# A nanobody against a DUF7344 protein, residue by residue

The starting design is a 117-residue nanobody, modelled against the helices and adjoining loops of a DUF7344 domain-containing protein from Haloarculaceae. Nothing here has been made or tested in a lab, so all structures and binding effects are predictions.

Target sequence: MLSNQRRRVALVTLSDASTPLDLETCAELIAERESGVDATDESVRNRVAATLHHVHFPKLSEFGMIDYDADANRVESVAD

Starting nanobody: EVQLVESGGGLVQPGGSLRLSCAASGGLSSTDIVGWFRQAPGKEREFVAAIRLGLGITAYADSVKGRFTISADNSKNTAYLQMNSLKPEDTAVYYCAKDNDYDSNDWGQGTLVTVSS

Predicted starting complex, target first:
Amino acid sequence: MLSNQRRRVALVTLSDASTPLDLETCAELIAERESGVDATDESVRNRVAATLHHVHFPKLSEFGMIDYDADANRVESVAD
Amino acid sequence: EVQLVESGGGLVQPGGSLRLSCAASGGLSSTDIVGWFRQAPGKEREFVAAIRLGLGITAYADSVKGRFTISADNSKNTAYLQMNSLKPEDTAVYYCAKDNDYDSNDWGQGTLVTVSS
């Protein structure tokens, strides 16, 4: 599974949501939209959250697509 | 492997305009994020602008908002940075970058922009 696939789903999902959003809510919403992911499984949601926190949100923030507060585990805003 | 080639840099007087181009040899997809970064002598590389192609979402650094406009032409696999009202502090090497499927970015070689009277 390519890491960018989750990033693609993440930006679309966040664009439809009201900010701010905490990381746990982001992981739930994103997992619900991913093909082949069991969003009802807590361990799956936790792994999604970990990749968002360590990989995808930093990359999206680098390109100015989101404002992610890593200390607060919160997406503050999304580019439009 | 994607190769990014920047063009359009040069010498311009303060208040002038330039348009930078970034041609992607491997093509651009509607899910790509393409951006511009710049590096002045002795400084770290900094974000300038980016676009998510299919969504048309754009972002700009505060220092360039209102003066720079990012765009793309999917039929030409090319992103553009229109730079208006240029200032001496905009002098830098400008790099095109693309988000890829790994944790790194694809980077161009850079094009020099010098704003000087």
């Amino acid at each position: 599974m390519l890491s960018n696939q989750r990033r693609r789903v993440a930006l679309v999902t966040l664009s439809d949501a009201s900010t701010p959003l905490d990381l746990e809510t982001c992981a739930e919403l994103i997992a619900e939209r991913e093909s082949g992911v069991d969003a009802t499984d807590e361990s799956v949601r936790n792994r999604v959250a970990a990749t968002l926190h360590h990989v995808h949100f930093p990359k999206l923030s680098e390109f100015g697509m989101i404002d992610y507060d890593a200390d607060a585990n919160r997406v503050e805003s999304v580019a439009d | 492997e994607v190769q990014l080639v920047e063009s359009g840099g040069g010498l311009v007087q303060p208040g002038g305009s330039l348009r930078l181009s970034c041609a992607a040899s491997g093509g651009l997809s509607s899910t790509d994020i393409v951006g511009w970064f710049r590096q002045a002598p002795g400084k770290e590389r900094e974000f300038v602008a980016a676009i998510r192609l299919g969504l048309g979402i754009t972002a700009y650094a505060d220092s360039v908002k209102g003066r720079f406009t990012i765009s793309a032409d999917n039929s030409k696999n090319t992103a553009y940075l229109q730079m208006n009202s240029l200032k001496p502090e905009d002098t830098a090497v400008y790099y095109c970058a693309k988000d890829n499927d790994y944790d790194s970015n694809d980077w161009g070689q850079g094009t020099l922009v010098t704003v000087s009277s």

Residues are numbered sequentially along each chain, not by an antibody scheme. Much of the nanobody gathers around the target's Phe63, including Ile33 in CDR1, Ala50 in CDR2, Phe37 and Phe47 in the framework, and Ala97, Asp99 and Asn105 in CDR3. The binder's Arg52 and Ile57 reach target Leu11, while CDR3 makes polar contacts with target Ser3, Arg7, Lys59 and Glu62.

A script chooses the substitutions. Each variant is built on, and compared with, the best design so far, called the parent sequence.

## CDR1 and CDR3 against the target's helices

The first variant changes Ile33 to Met in CDR1, and it comes out far behind in the prediction. Ile33 rests against target Phe63 and Met65, whereas the variant has no reliably modelled binding position. Methionine is also hydrophobic, but its longer, unbranched chain may fit poorly in these surroundings.

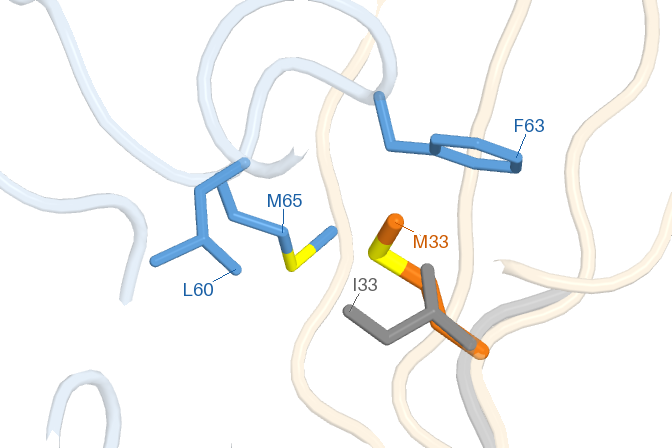
Ile33 to Met, laid onto the parent's pose near target Leu60, Phe63 and Met65, with the old side chain gray, the new one orange and target residues blue. Here and below, any dashes link polar atoms that lie close in one sampled model; the text goes by what most predictions agree on, which may be fewer bonds.

Asp103 to Phe, in CDR3, is expected to reduce affinity sharply. The aspartate only grazes target Val55 and Lys59, and with phenylalanine the complex is too uncertain to read. A bulky ring may be a poor replacement for a small negative group near a lysine.

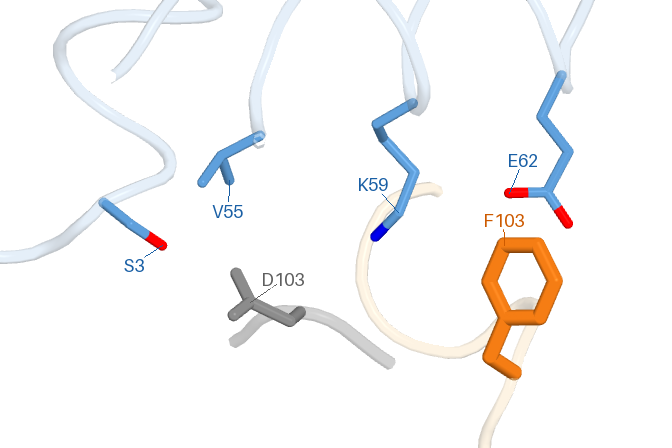
Asp103 to Phe, laid onto the parent's pose, with target Val55, Lys59 and Glu62.

Asp99 to Thr, also in CDR3, is predicted to improve binding and becomes the parent sequence. Threonine gives up the aspartate's salt bridge to target Arg7 but stays against Lys59 and Phe63. Elsewhere, binder Asp103 gains a backbone hydrogen bond to Lys59, while Thr31 loses its bond to target Arg8 and Ile57 leaves target Leu11. A small, uncharged side chain may suit a spot beside an aromatic ring well enough to outweigh these losses.

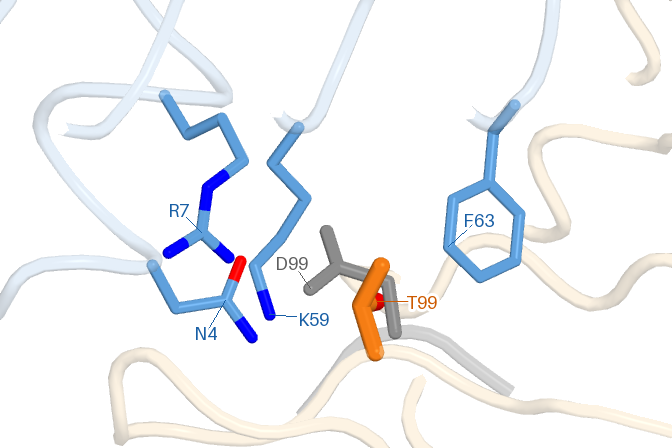
Asp99 to Thr, with target Arg7, Lys59 and Phe63.

Changing the new Thr99 to Ile gives a much poorer predicted binder. Where threonine lies against target Lys59 and Phe63, isoleucine yields no dependable arrangement. Both branch close to the backbone, so the extra bulk or the missing hydroxyl is the likely difficulty.

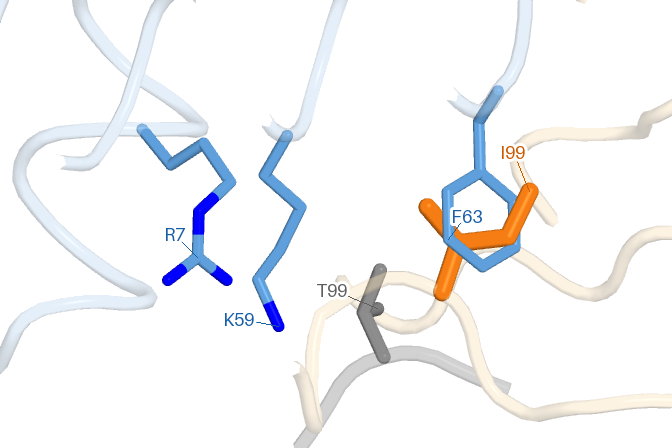
Thr99 to Ile, laid onto the parent's pose, with target Arg7, Lys59 and Phe63.

## The CDR2 alanines and the target's N-terminal end

Ala59 to Gly, in CDR2, is predicted to be strongly deleterious. The alanine sits against target Gly64, and without it the model cannot place the nanobody with confidence. Glycine removes a methyl group and loosens the backbone, and either could disturb a close fit to this target loop.

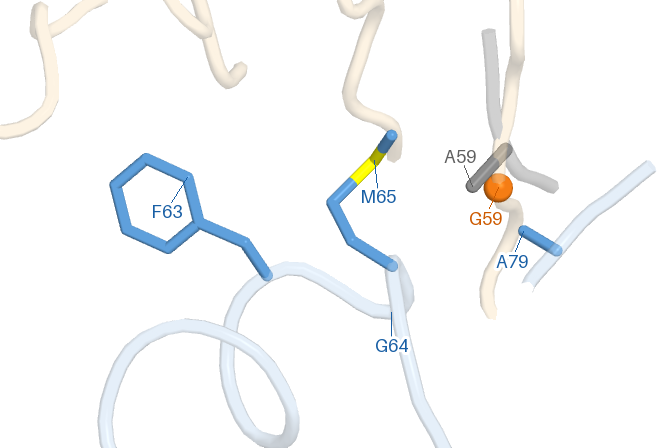
Ala59 to Gly, with target Phe63, Gly64, Met65 and Ala79.

The next variant combines Ala50 to Val in CDR2 with Asp101 to Val in CDR3, and it falls far behind in the prediction. In the parent, Ala50 meets target Phe63 and Asp101 brushes target Ser3 and Asn4. The variant's contacts are unresolved, and this result cannot separate the two substitutions.

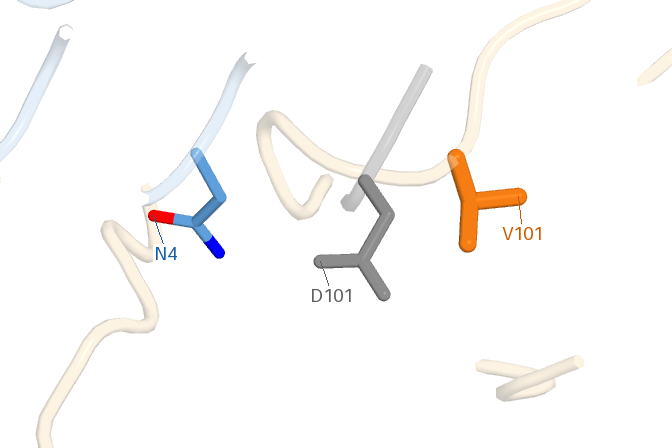
Asp101 to Val from the paired variant, laid onto the parent's pose, with target Asn4.

Asp101 to Val alone is also expected to reduce affinity greatly, again leaving the binding position uncertain. It is therefore enough to account for the previous result, and the effect of Val50 remains unknown. The aspartate's faint contact with target Ser3 and Asn4 hardly explains the loss, though a hydrophobic, branched residue might upset the loop's shape.

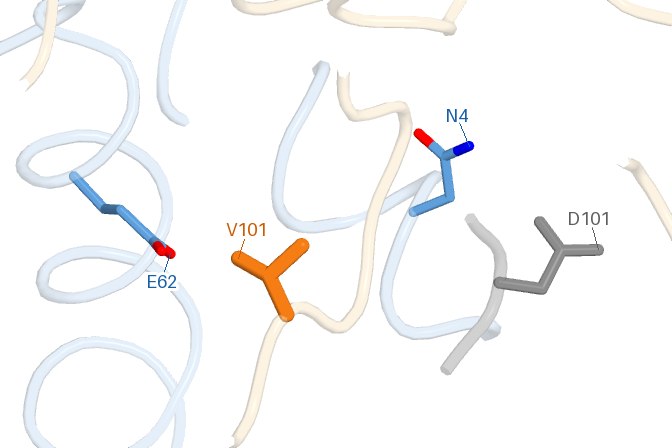
Asp101 to Val, laid onto the parent's pose, with target Asn4 and Glu62.

Asp32 to Ser in CDR1, together with Asp101 to Tyr, is predicted to impair binding severely. Both aspartates lie at the fringe of the interface near target Asn4, and no trustworthy complex emerges once they are replaced. Losing negative charge near the target's arginine-rich helix could matter, but neither substitution is tested alone.

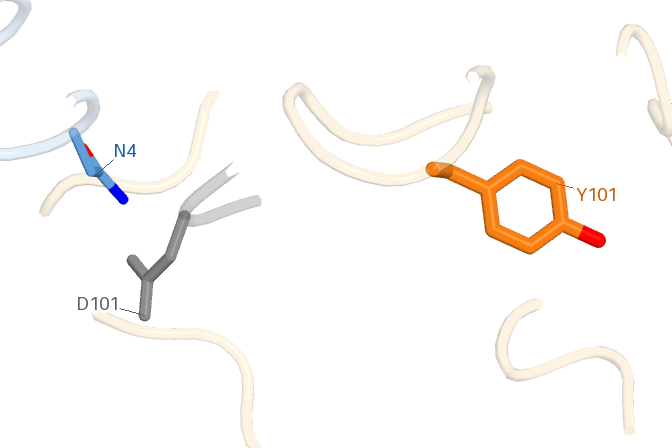
Asp101 to Tyr from the paired variant, laid onto the parent's pose, with target Asn4.

## The rim of the interface and target Lys59

With Tyr102 to Ile in CDR3, the nanobody is a poorer predicted binder. The tyrosine skims target Arg7 and Lys59, while isoleucine makes no lasting contact. The neighbors suffer too: binder Asp103 and Ser104 lose their backbone hydrogen bonds to Lys59, and Asn105 no longer leans on target Phe63. This suggests that position 102 affects how the rest of the loop lies.

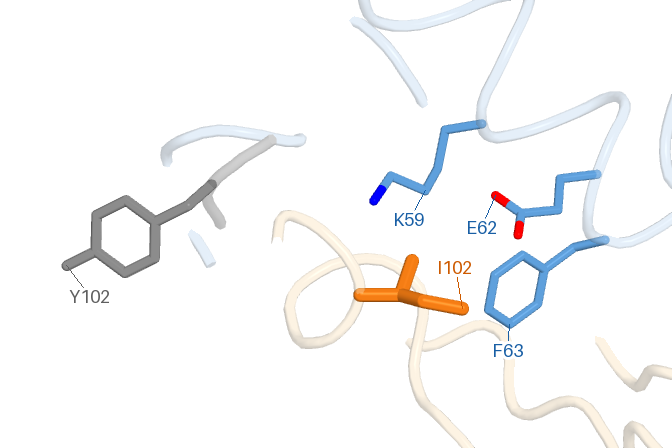
Tyr102 to Ile, with the old binder laid onto the new pose near target Lys59, Glu62 and Phe63.

Tyr102 to Arg is predicted to be neutral. Arg102 makes a backbone hydrogen bond to target Lys59, and binder Asp101 gains a hydrogen bond to target Asn4, with no clear net benefit. The position evidently does not need a ring, and may simply take long side chains with polar tips more readily than isoleucine. The parent keeps its tyrosine.

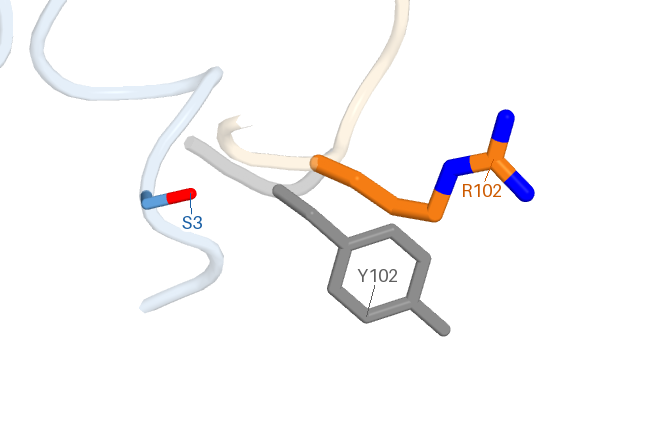
Tyr102 to Arg, with target Ser3.

Val34 to Ala, in CDR1, leaves predicted binding about the same and is not carried forward. Either residue has only glancing contact with target Phe63, which probably explains the tolerance. A new hydrogen bond from binder Asp32 to target Asn4 makes no evident difference.

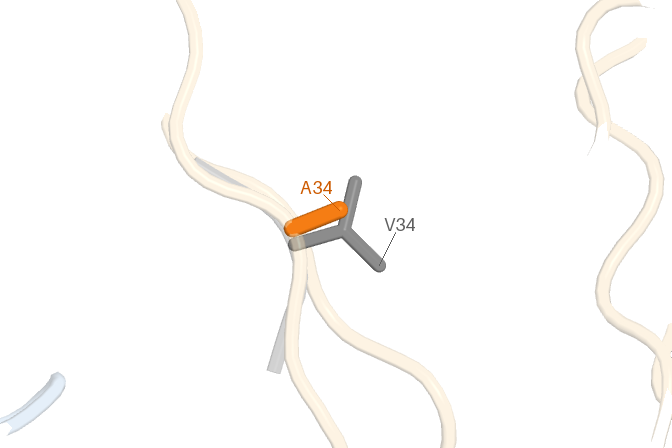
Val34 to Ala, with no target residue close enough to be drawn.

Lys98 to Gly, at the base of CDR3, comes out far behind in the prediction. The lysine is only marginally in contact with target Phe63, yet the glycine variant has no well-defined pose. Direct contacts do not explain this, and one possibility is that the lysine helps support the loop.

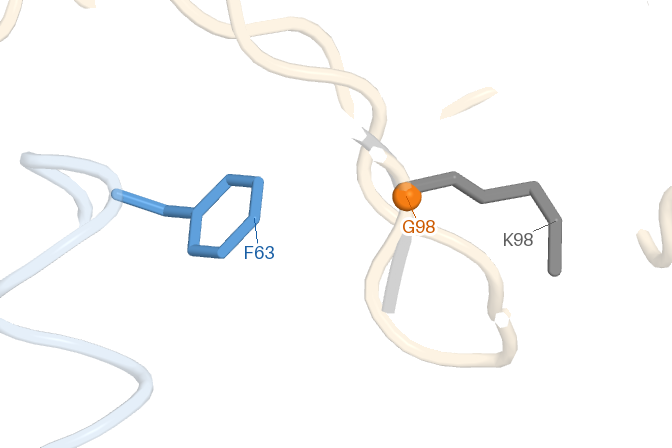
Lys98 to Gly, laid onto the parent's pose, with target Phe63.

Ser104 to Gly, further along CDR3, is expected to have little effect on affinity. The serine's backbone hydrogen bond to target Lys59 fades to a light touch, while binder Thr31 regains its bond to target Arg8. The two may offset each other, and the parent is unchanged.

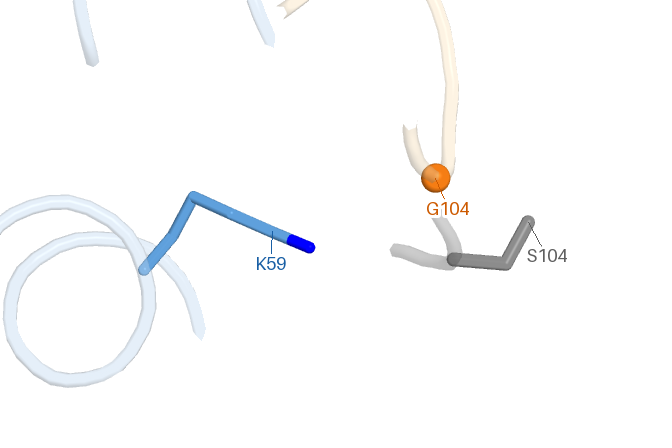
Ser104 to Gly, with target Lys59.

Pairing Asp103 to Ile with Asn105 to Tyr in CDR3 is predicted to be highly deleterious. In the parent, Asp103 lies against target Val55 and makes a backbone hydrogen bond to Lys59, while Asn105 hydrogen-bonds to Lys59 and Glu62 and touches Phe63. The variant cannot be positioned reliably. Larger, more hydrophobic residues probably suit this charged patch poorly, though the share of each is unknown.

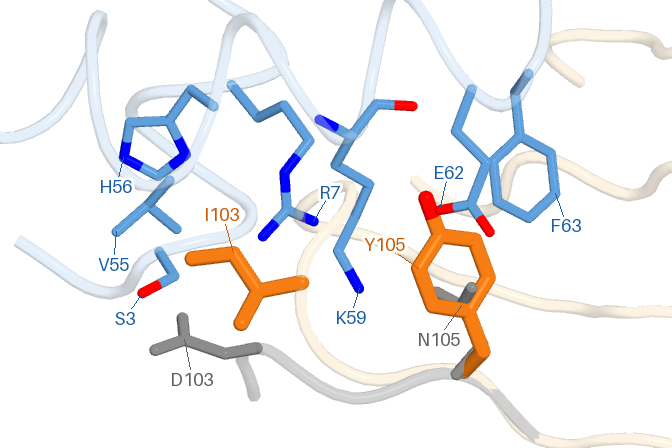
Asp103 to Ile and Asn105 to Tyr, laid onto the parent's pose, with target Val55, Lys59, Glu62 and Phe63.

## CDR1 beside target Phe63

Gly35 to Asn in CDR1, with Thr58 to Ser in CDR2, makes a far poorer predicted binder. Gly35 just reaches target Phe63 and Thr58 just reaches target Ala79, while the variant offers no credible contacts to compare. Asparagine could crowd the ring, but the serine may also contribute.

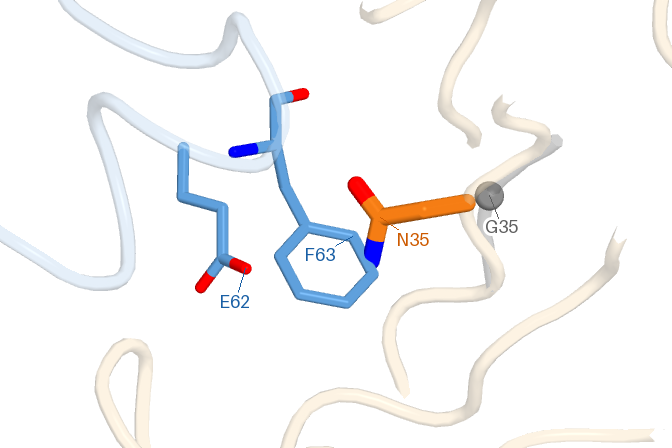
Gly35 to Asn from the paired variant, laid onto the parent's pose, with target Glu62 and Phe63.

Ile33 to Val plus Gly35 to Ala is expected to reduce affinity markedly, and the modelled complex becomes unreliable. Valine shortens a side chain that meets target Phe63 and Met65, while alanine adds a methyl group near the same ring. Either could be responsible, and the total size of the pair being conserved is no protection.

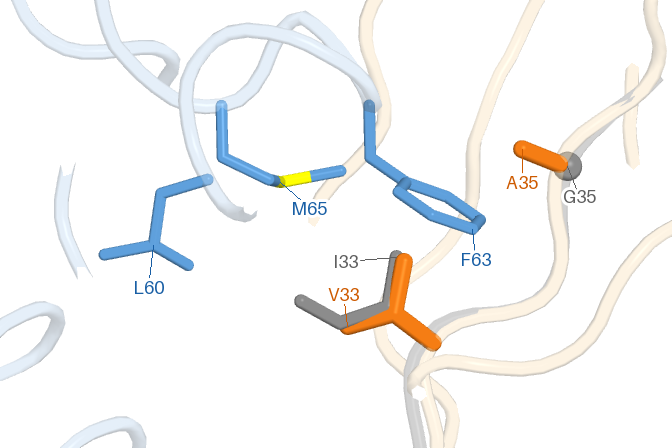
Ile33 to Val and Gly35 to Ala, laid onto the parent's pose, with target Leu60, Phe63 and Met65.

Gly35 to Leu, on its own, is predicted to impair binding greatly, with no settled pose. Every variant that gives position 35 a side chain fares badly, and this one isolates the effect. Glycine's slight contact with target Phe63 may be the point, since it leaves room for the ring.

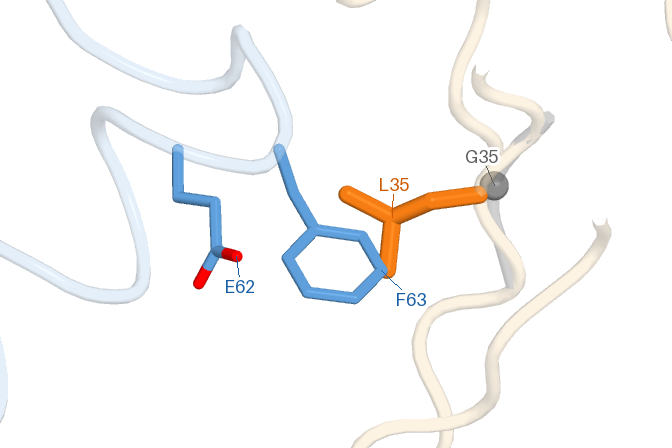
Gly35 to Leu, laid onto the parent's pose, with target Glu62 and Phe63.

Ile33 to Met with Asp101 to Glu comes out ahead in the prediction, and both substitutions enter the parent sequence. Met33 keeps target Phe63 and reaches Lys59 and Leu60 in place of Met65. Glu101 retains a negative charge but has no persistent target contact. In CDR2, Arg52, Leu55 and Ile57 pick up target Met65, Val12 and Leu11, respectively. Meanwhile, Ile57 leaves target Asp80, Ala97 leaves Phe63, and Asn100 loses its backbone hydrogen bond to Arg7.

These shifts suggest that the nanobody settles a little differently. Met33 on the starting design is strongly disfavored, so its effect seems to depend on context, here Thr99 and Glu101. Neither new substitution can take the credit alone.

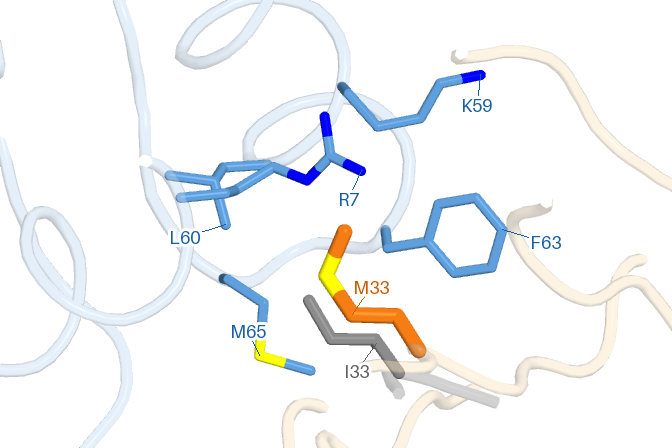
Ile33 to Met from the paired variant, with target Lys59, Leu60, Phe63 and Met65.

## CDR2 and the target's arginine-rich helix

Arg52 to Phe, in CDR2, is expected to enhance affinity greatly and is carried forward. The arginine lies against target Arg8, Leu11 and Met65, whereas phenylalanine lies against Arg7, Arg8 and Leu11. The likely advantage is that a positive charge no longer sits near the target's arginines. An aromatic ring can also nestle against their long side chains while covering the leucine.

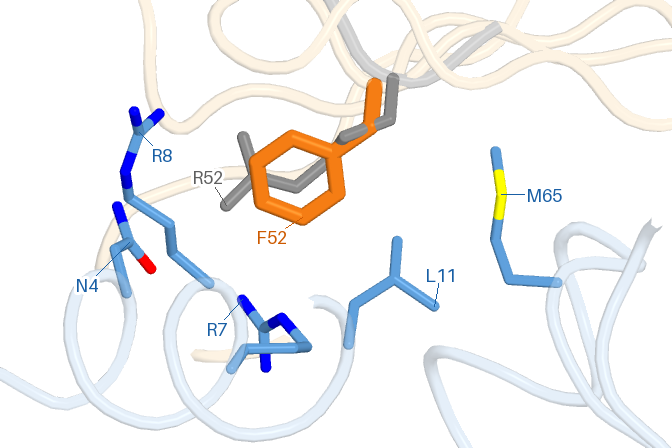
Arg52 to Phe, with target Arg7, Arg8, Leu11 and Met65.

## The whole interface

That last variant is the best overall, a far better predicted binder than the start, and its interface is modelled with confidence. It carries Ile33 to Met, Arg52 to Phe, Asp99 to Thr and Asp101 to Glu.

Final nanobody: EVQLVESGGGLVQPGGSLRLSCAASGGLSSTDMVGWFRQAPGKEREFVAAIFLGLGITAYADSVKGRFTISADNSKNTAYLQMNSLKPEDTAVYYCAKTNEYDSNDWGQGTLVTVSS

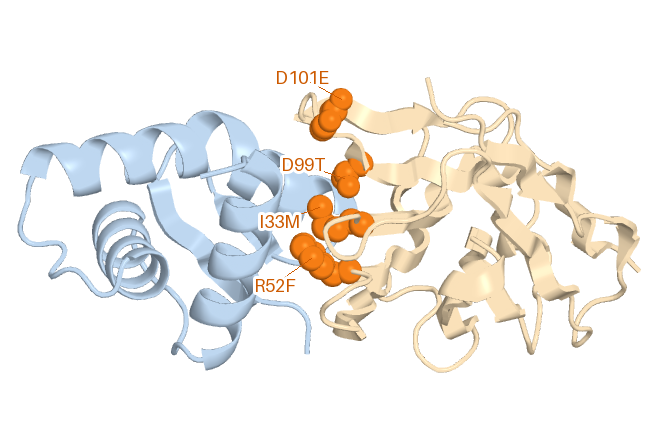
The final complex, with the target pale blue, the binder pale orange and the side chains that differ from the start as orange spheres.

The predictions favor a close, largely hydrophobic enclosure for target Phe63, formed by binder Met33, Phe37, Phe47, Ala50 and Thr99. Size appears to matter here. Position 35 does best as glycine, position 99 prefers threonine to aspartate or isoleucine, and Ala59 is worth keeping against target Gly64 and Met65. Methionine at 33 is favored only alongside Thr99 and Glu101.

On the target's Arg7 to Val12 stretch, they favor an aromatic ring over arginine at binder position 52, with Leu55 and Ile57 helping to cover target Leu11. In CDR3, they favor keeping polar residues. Asp103 ends up forming a salt bridge to target Arg7 and a hydrogen bond to Ser3, and Asn105 hydrogen-bonds to Lys59 and Glu62. Position 101 is acidic in every favored design.

The changes to avoid, by these predictions, are added bulk at binder positions 35 and 99, glycine at 59 or 98, and the hydrophobic replacements tried at 101 to 103, even where the original residue seems hardly to meet the target.